# Designing a minibinder against phage major tail protein TP901-1

A tyrosine stands out among the small serines and threonines near the N-terminus of the target, phage major tail protein TP901-1 from an uncultured Caudovirales phage.

Target sequence: MATSTYLSNPTVKVGTTLAGIVDITDQVSAATLTVTAEALEDTAFGSTSRTMTAGLYNNSLTLTVYASYATSEAYAVLAPLLGTKCYIKVNPTSAADGSTNPGFVLSETFLSSIPVINASLGELSQWEIEFQGGVYSVDVTP

Starting binder, 94 residues: SGEARAFAILRVFRERQRELRGVIDGPVENLMVTHEENDDGTSTWTLTAWFRRDGEPLTRTLTFVRPDDADASEAAIEAAAQAVVDRILALIRQ

All structures and verdicts on binding here came from computation, and none was checked by experiment. Each trial edited the parent sequence, meaning the best binder so far, and was compared with it. The starting binder had no reliably predicted position on the target.

## Trial 1: E3V and E37S

E3V with E37S gave a poorer predicted binder. Removing negative charges from the binder's first helix and first strand left its placement uncertain, so no contacts could explain the decline.

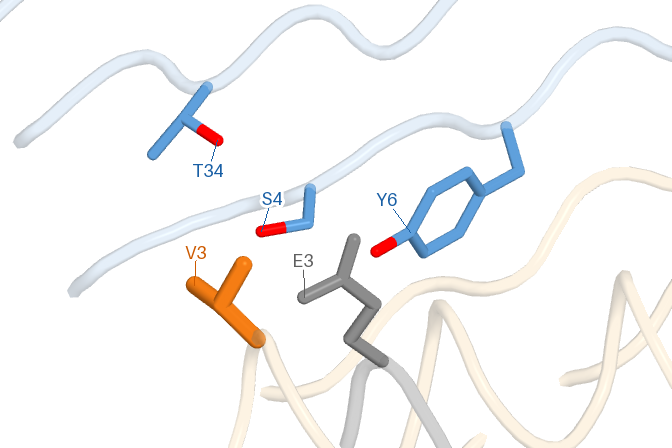
E3V near target S4, Y6 and T34, with the old side chain gray, the new one orange and target residues blue. Dashes in these pictures mark polar contacts in a single prediction; only those that persist from model to model count as bonds in the text.

## Trial 2: M32F and V33I

The predicted effect of M32F and V33I was negative. Both put bulkier hydrophobic side chains on the first strand, and no dependable binding mode emerged.

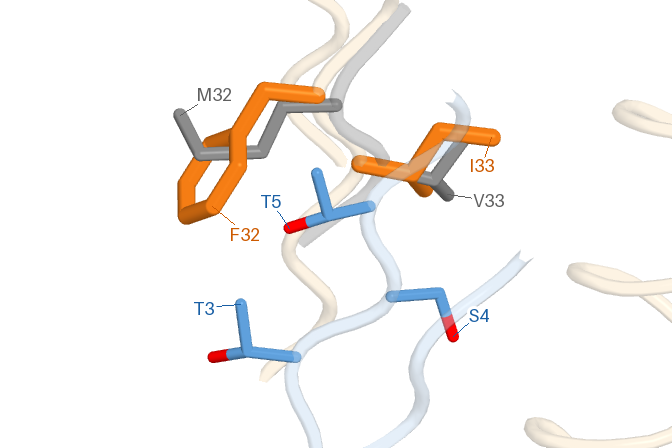
M32F and V33I with target T3, S4 and T5.

## Trial 3: E29D, M32Q and E36N

With E29D, M32Q and E36N, the design was expected to be a weaker binder. Shortening two side chains and making position 32 polar left the complex unresolved.

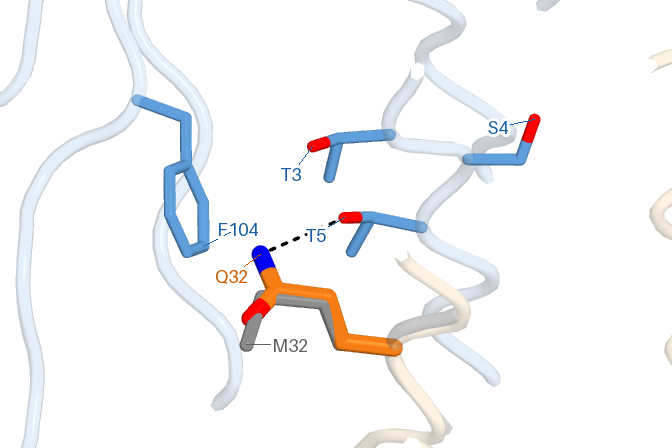
M32Q with target T3, S4, T5 and F104.

## Trial 4: E3D, E36D and E37Y

E3D, E36D and E37Y together had a negative predicted effect. The aspartates kept their charges on shorter side chains and the tyrosine added a ring to the first strand, but docking stayed uncertain.

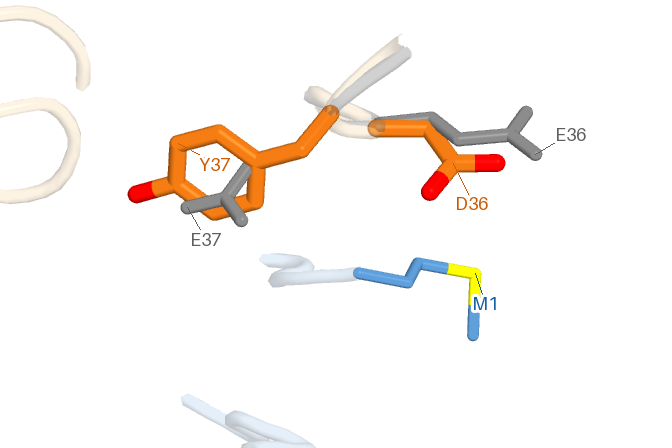
E36D and E37Y with target M1.

## Trial 5: T34H, E78D and D86A

Combining T34H, E78D and D86A made a poorer predicted binder. The first edit lay in the first strand and the others in the second helix, and none had contacts that could be trusted.

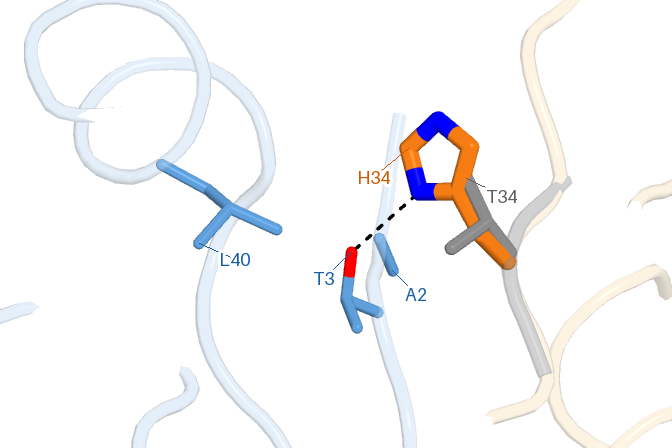
T34H with target A2, T3 and L40.

## Trial 6: T34Q and W50T

The T34Q and W50T variant was expected to bind more weakly. It had a longer polar residue on the first strand and lacked a large aromatic on the second, and it too failed to settle on the target.

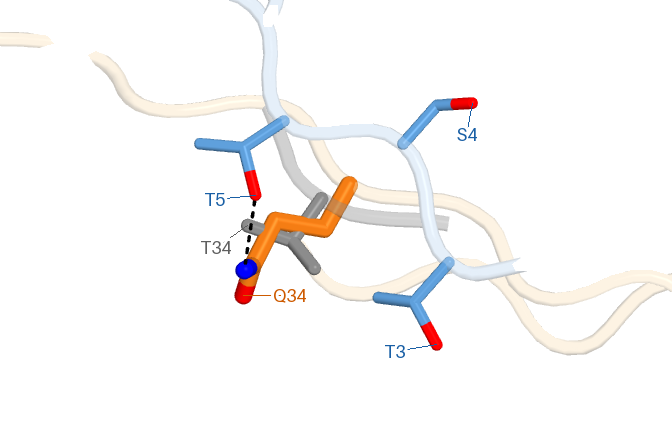
T34Q with target T3, S4 and T5.

## Trial 7: V33D and D39N

For V33D and D39N, the predicted effect was negative. A charge was added to the first strand and removed from the following loop. Aspartate generally suits strands less well than valine, though no reliable complex was available to support that explanation.

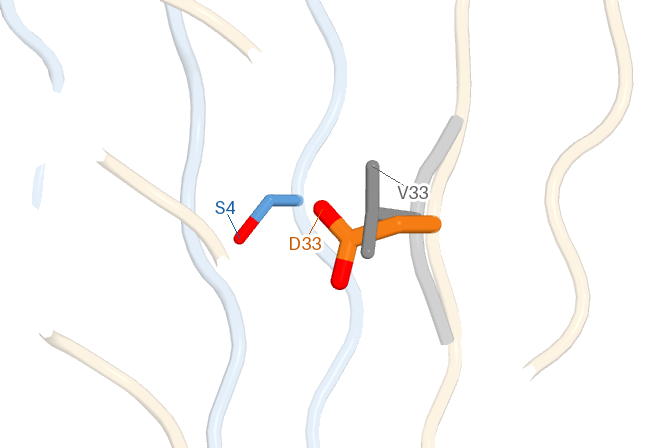
V33D with target S4.

## Trial 8: E3V and M32I

E3V paired with M32I yielded a poorer predicted binder. Branched hydrophobic residues in the first helix and first strand did not establish a clear interface.

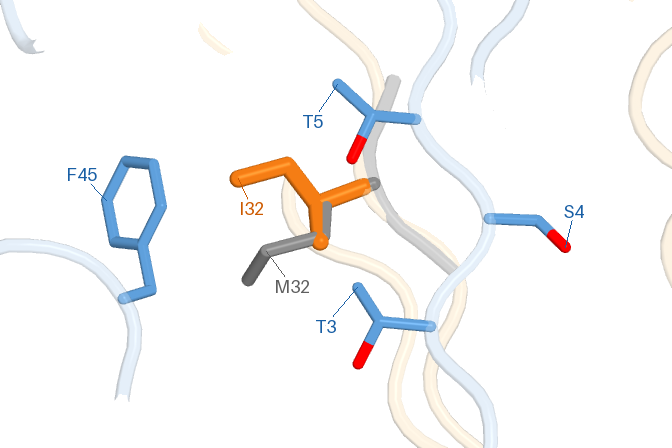
M32I with target T3, S4, T5 and F45.

## Trial 9: F7W, L10K and T34V

F7W, L10K and T34V were together expected to make a weaker binder. The first helix gained bulk and charge while the strand lost a hydroxyl. With placement still doubtful, their effects could not be separated.

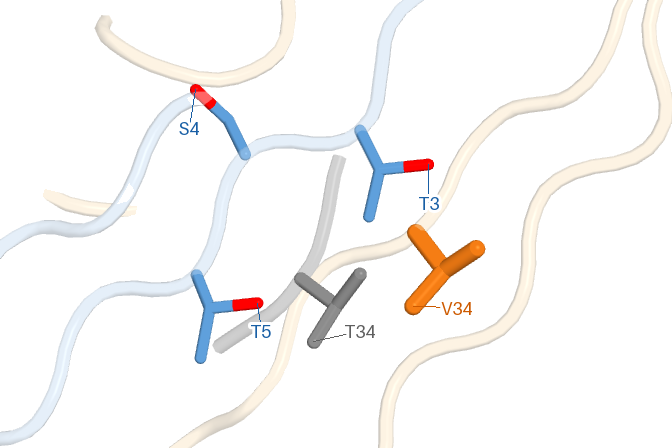
T34V with target T3, S4 and T5.

## Trial 10: M32V and E37I

The predicted effect of M32V with E37I was negative. Although valine and isoleucine favor strands, no credible docking followed, and the starting binder remained the parent sequence.

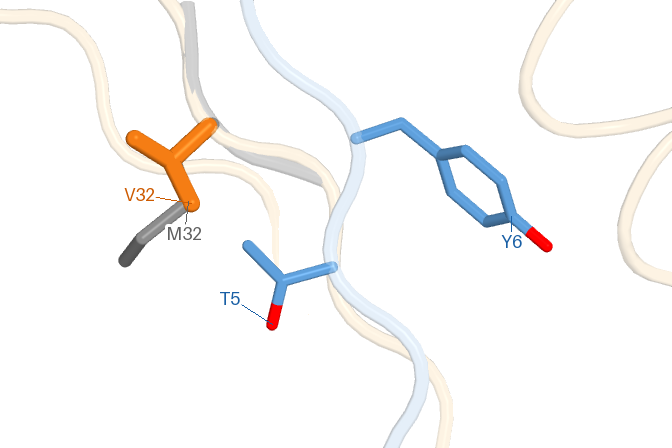
M32V with target T5 and Y6.

## Trial 11: E3K and D39P

E3K and D39P produced a better predicted binder. The design now had a defined position, with K3 in the first helix lying against target Y6 and forming a salt bridge to target E128. Lysine offers a hydrocarbon stem for a ring and a positive tip for an acid, whereas the old glutamate might have been repelled.

P39, in the loop, made no consistent contact, but could have helped by stiffening the backbone. Both edits were carried forward.

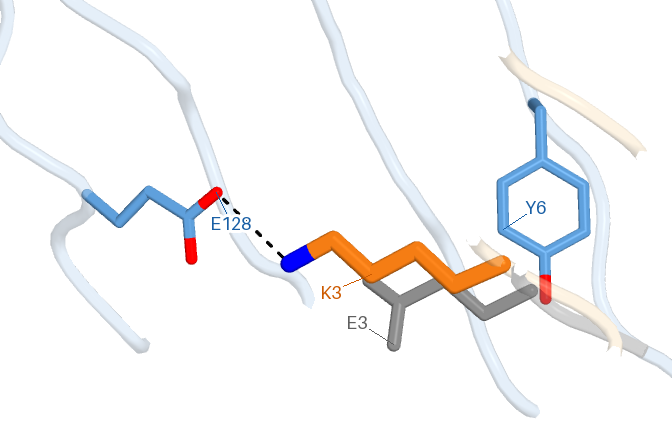
E3K with target Y6 and E128.

## Trial 12: R5F, T34V and A72S

With R5F, T34V and A72S, the design was expected to be a stronger binder. Binder T34 had hydrogen-bonded to target T5, and V34 packed against it instead, as threonine's methyl group allows. Neither helix position 5 nor loop position 72 held a lasting contact before or after.

Binder E37 gained packing on target A2 and a hydrogen bond to its backbone, while binder K3 loosened from target Y6 and binder E29 stopped packing on target T93. T34V had also been part of the unsuccessful trial 9, so any benefit probably depended on context. All three edits entered the parent sequence.

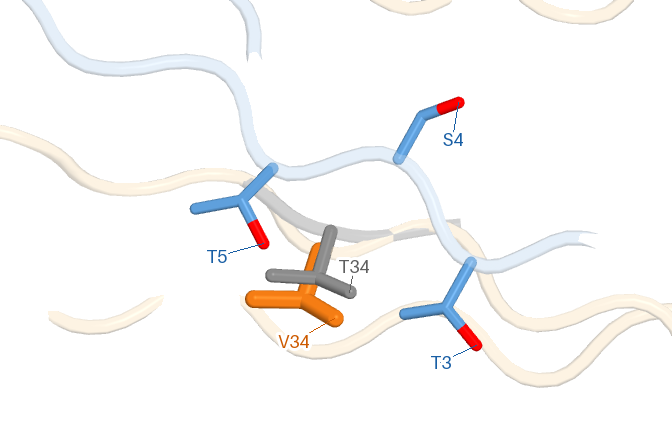
T34V with target T3, S4 and T5.

## Trial 13: K3Q and V34Y

K3Q and V34Y had a strongly negative predicted effect. Binder K3 had only grazed target Y6 and V34 had rested on target T5, but the variant could no longer be placed reliably. The lost charge, the large ring at position 34, or both may have been responsible.

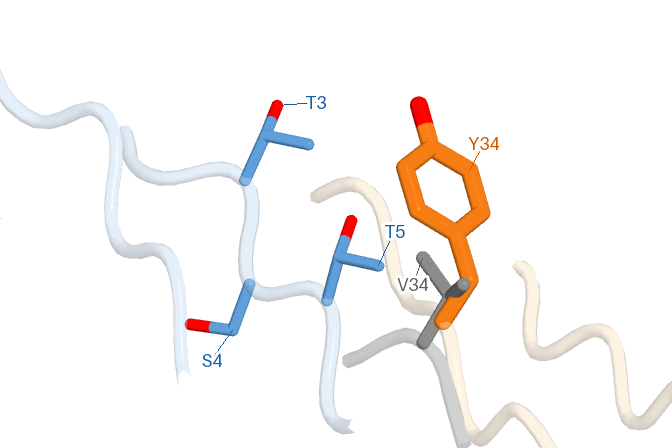
V34Y with target T3, S4 and T5.

## Trial 14: K3R, M32F and V33Q

The K3R, M32F and V33Q variant was a much poorer predicted binder. In the parent sequence, M32 nestled against target T5, L7 and F104, and V33 paired its backbone with target Y6. The variant lost its defined binding mode even though arginine preserved the charge at position 3. A rigid phenylalanine may have fitted less well than flexible methionine, and glutamine may have weakened the strand.

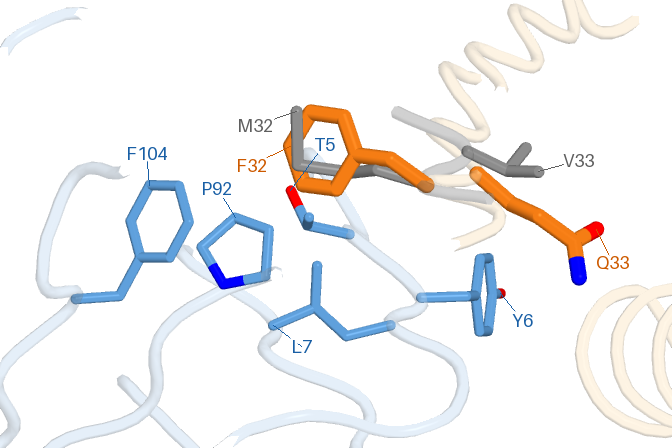
M32F and V33Q with target T5, Y6, L7, P92 and F104.

## Trial 15: V34L and N38V

V34L with N38V was expected to be a far weaker binder. L34 reached target T3 as well as T5, while strand position 38 only brushed target M1 before and after. Binder E37, however, lost a hydrogen bond to the backbone of target A2. The wider reach of leucine may have come at the cost of the fit further along the strand.

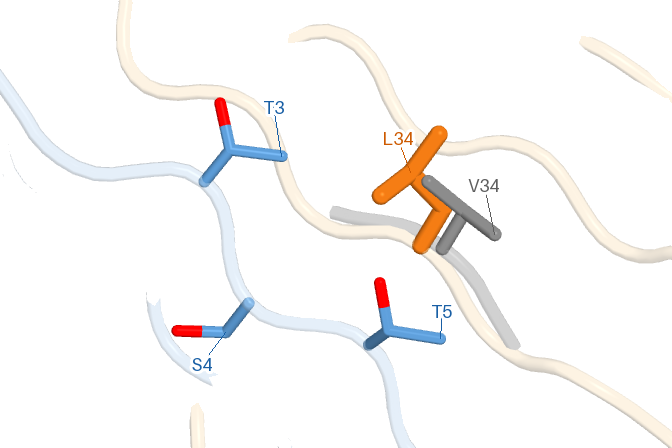
V34L with target T3, S4 and T5.

## Trial 16: A6E and N30L

The predicted effect of A6E and N30L was sharply negative. Binder A6 had sat against target Y6, and binder N30 had packed on target P92 and hydrogen-bonded to the backbones of target S8, N9 and P92. Afterwards the docking was uncertain. Leucine's side chain cannot make such bonds, and glutamate could have crowded the tyrosine, so either edit was a plausible cause.

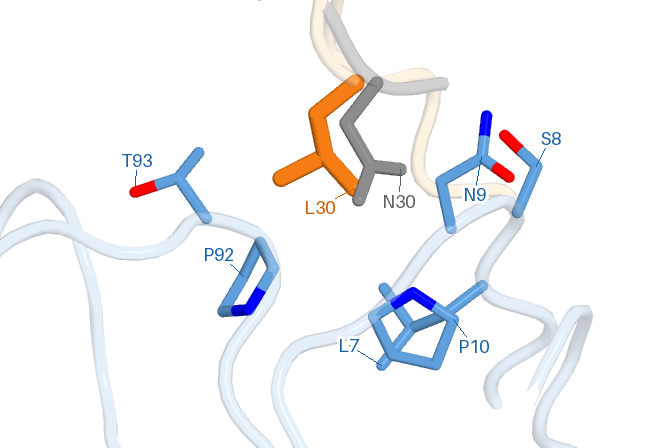
N30L with target L7, S8, N9, P10, P92 and T93.

## Trial 17: F7E and L10M

F7E and L10M gave a much better predicted binder. In the first helix, F7 had packed on target Y6, whereas E7 made no stable contact. L10 had only skimmed target Y6 and S8, and M10 now packed on S8. The backbone of binder E29 also gained a hydrogen bond to target N9.

Giving up the ring and adding a flexible methionine may have let the binder seat better, although neither edit was tested alone. Both were kept.

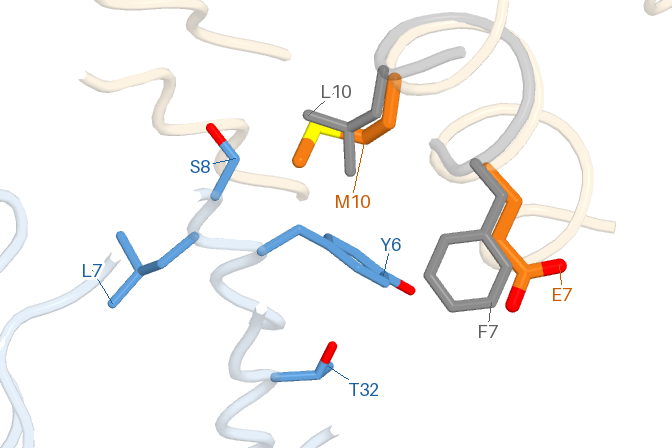
F7E and L10M with target Y6, L7, S8 and T32.

## Trial 18: L31Q and P39I

L31Q and P39I had an essentially neutral predicted effect. Q31 kept the backbone pairing with target S8 and packed against it, but lost a further hydrogen bond that the L31 backbone had made to that serine. I39 packed on target M1, which P39 had scarcely reached. The added packing brought no net gain, and the parent sequence was retained.

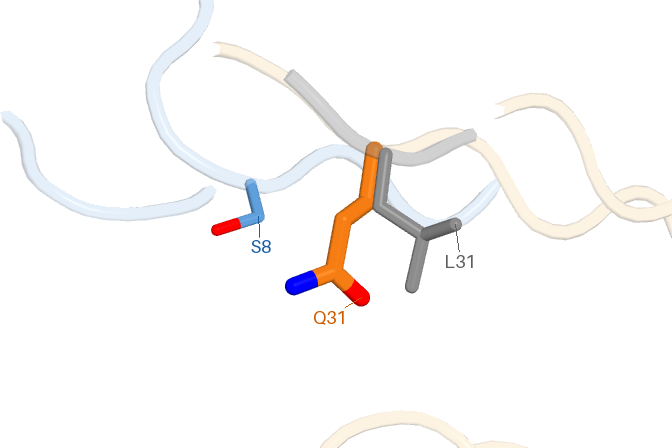
L31Q with target S8.

## Trial 19: E7H, E37D and P39D

With E7H, E37D and P39D, the design was expected to be a much weaker binder. H7 restored ring packing on target Y6, and D39 stayed at the fringe of target M1. D37 kept the backbone pairing with target A2 but lost the additional hydrogen bond and packing of E37, probably because aspartate is shorter.

Binder N30 gained a hydrogen bond to the backbone of target S8, while binder E29 lost its bond to target N9. This mirrored trial 17 and suggested that a ring at position 7 may hinder that contact.

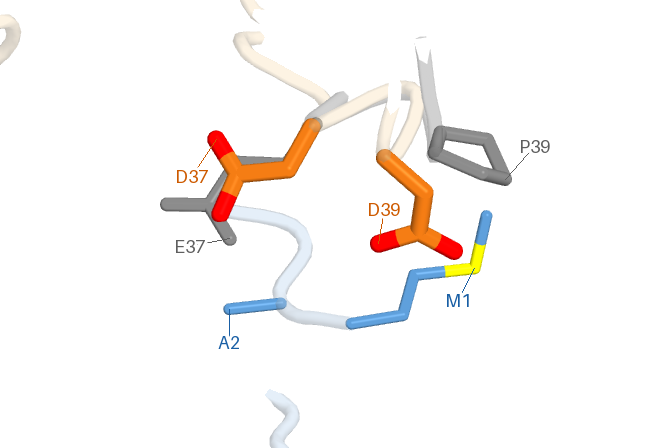
E37D and P39D with target M1 and A2.

## The resulting design

The best design came from trial 17 and carried E3K, R5F, F7E, L10M, T34V, D39P and A72S. It was a far better predicted binder than the start, with a confidently modelled interface.

Final sequence: SGKAFAEAIMRVFRERQRELRGVIDGPVENLMVVHEENPDGTSTWTLTAWFRRDGEPLTRTLTFVRPDDADSSEAAIEAAAQAVVDRILALIRQ

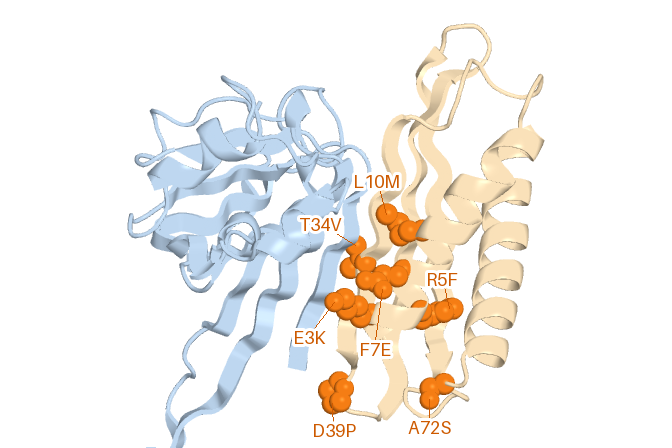
The whole final complex, with the target pale blue, the binder pale orange and the side chains that differ from the start as orange spheres.

## What this target wants from a binder

The predictions favored a binder strand running antiparallel to the target's N-terminal strand. The backbones of binder L31, V33, H35 and E37 paired with target S8, Y6, S4 and A2, respectively, and the backbone of binder E29 bonded to target N9.

Along that strand, they favored a flexible hydrophobe at position 32 against target T5, L7 and F104, a compact valine at 34 against target T5, and a glutamate at 37 long enough to bond back to target A2. Binder N30 supplied an amide for the backbones of target N9 and P92 and, with binder W50, covered target P92 and T93. In the helix, a small A6 lay against target Y6 and M10 against target S8. Binder K3 arrived with the first defined docking, though it was not a steady contact in the final model.

The predictions disfavored variants with larger residues at binder position 34, replacements for M32 or N30, a charge at 6, a shorter acid at 37 or a ring at 7. Because edits always came in groups, these cautions remained inferences. Overall, preserving the hydrogen bonds at both ends of the paired strand appeared to matter more than adding packing.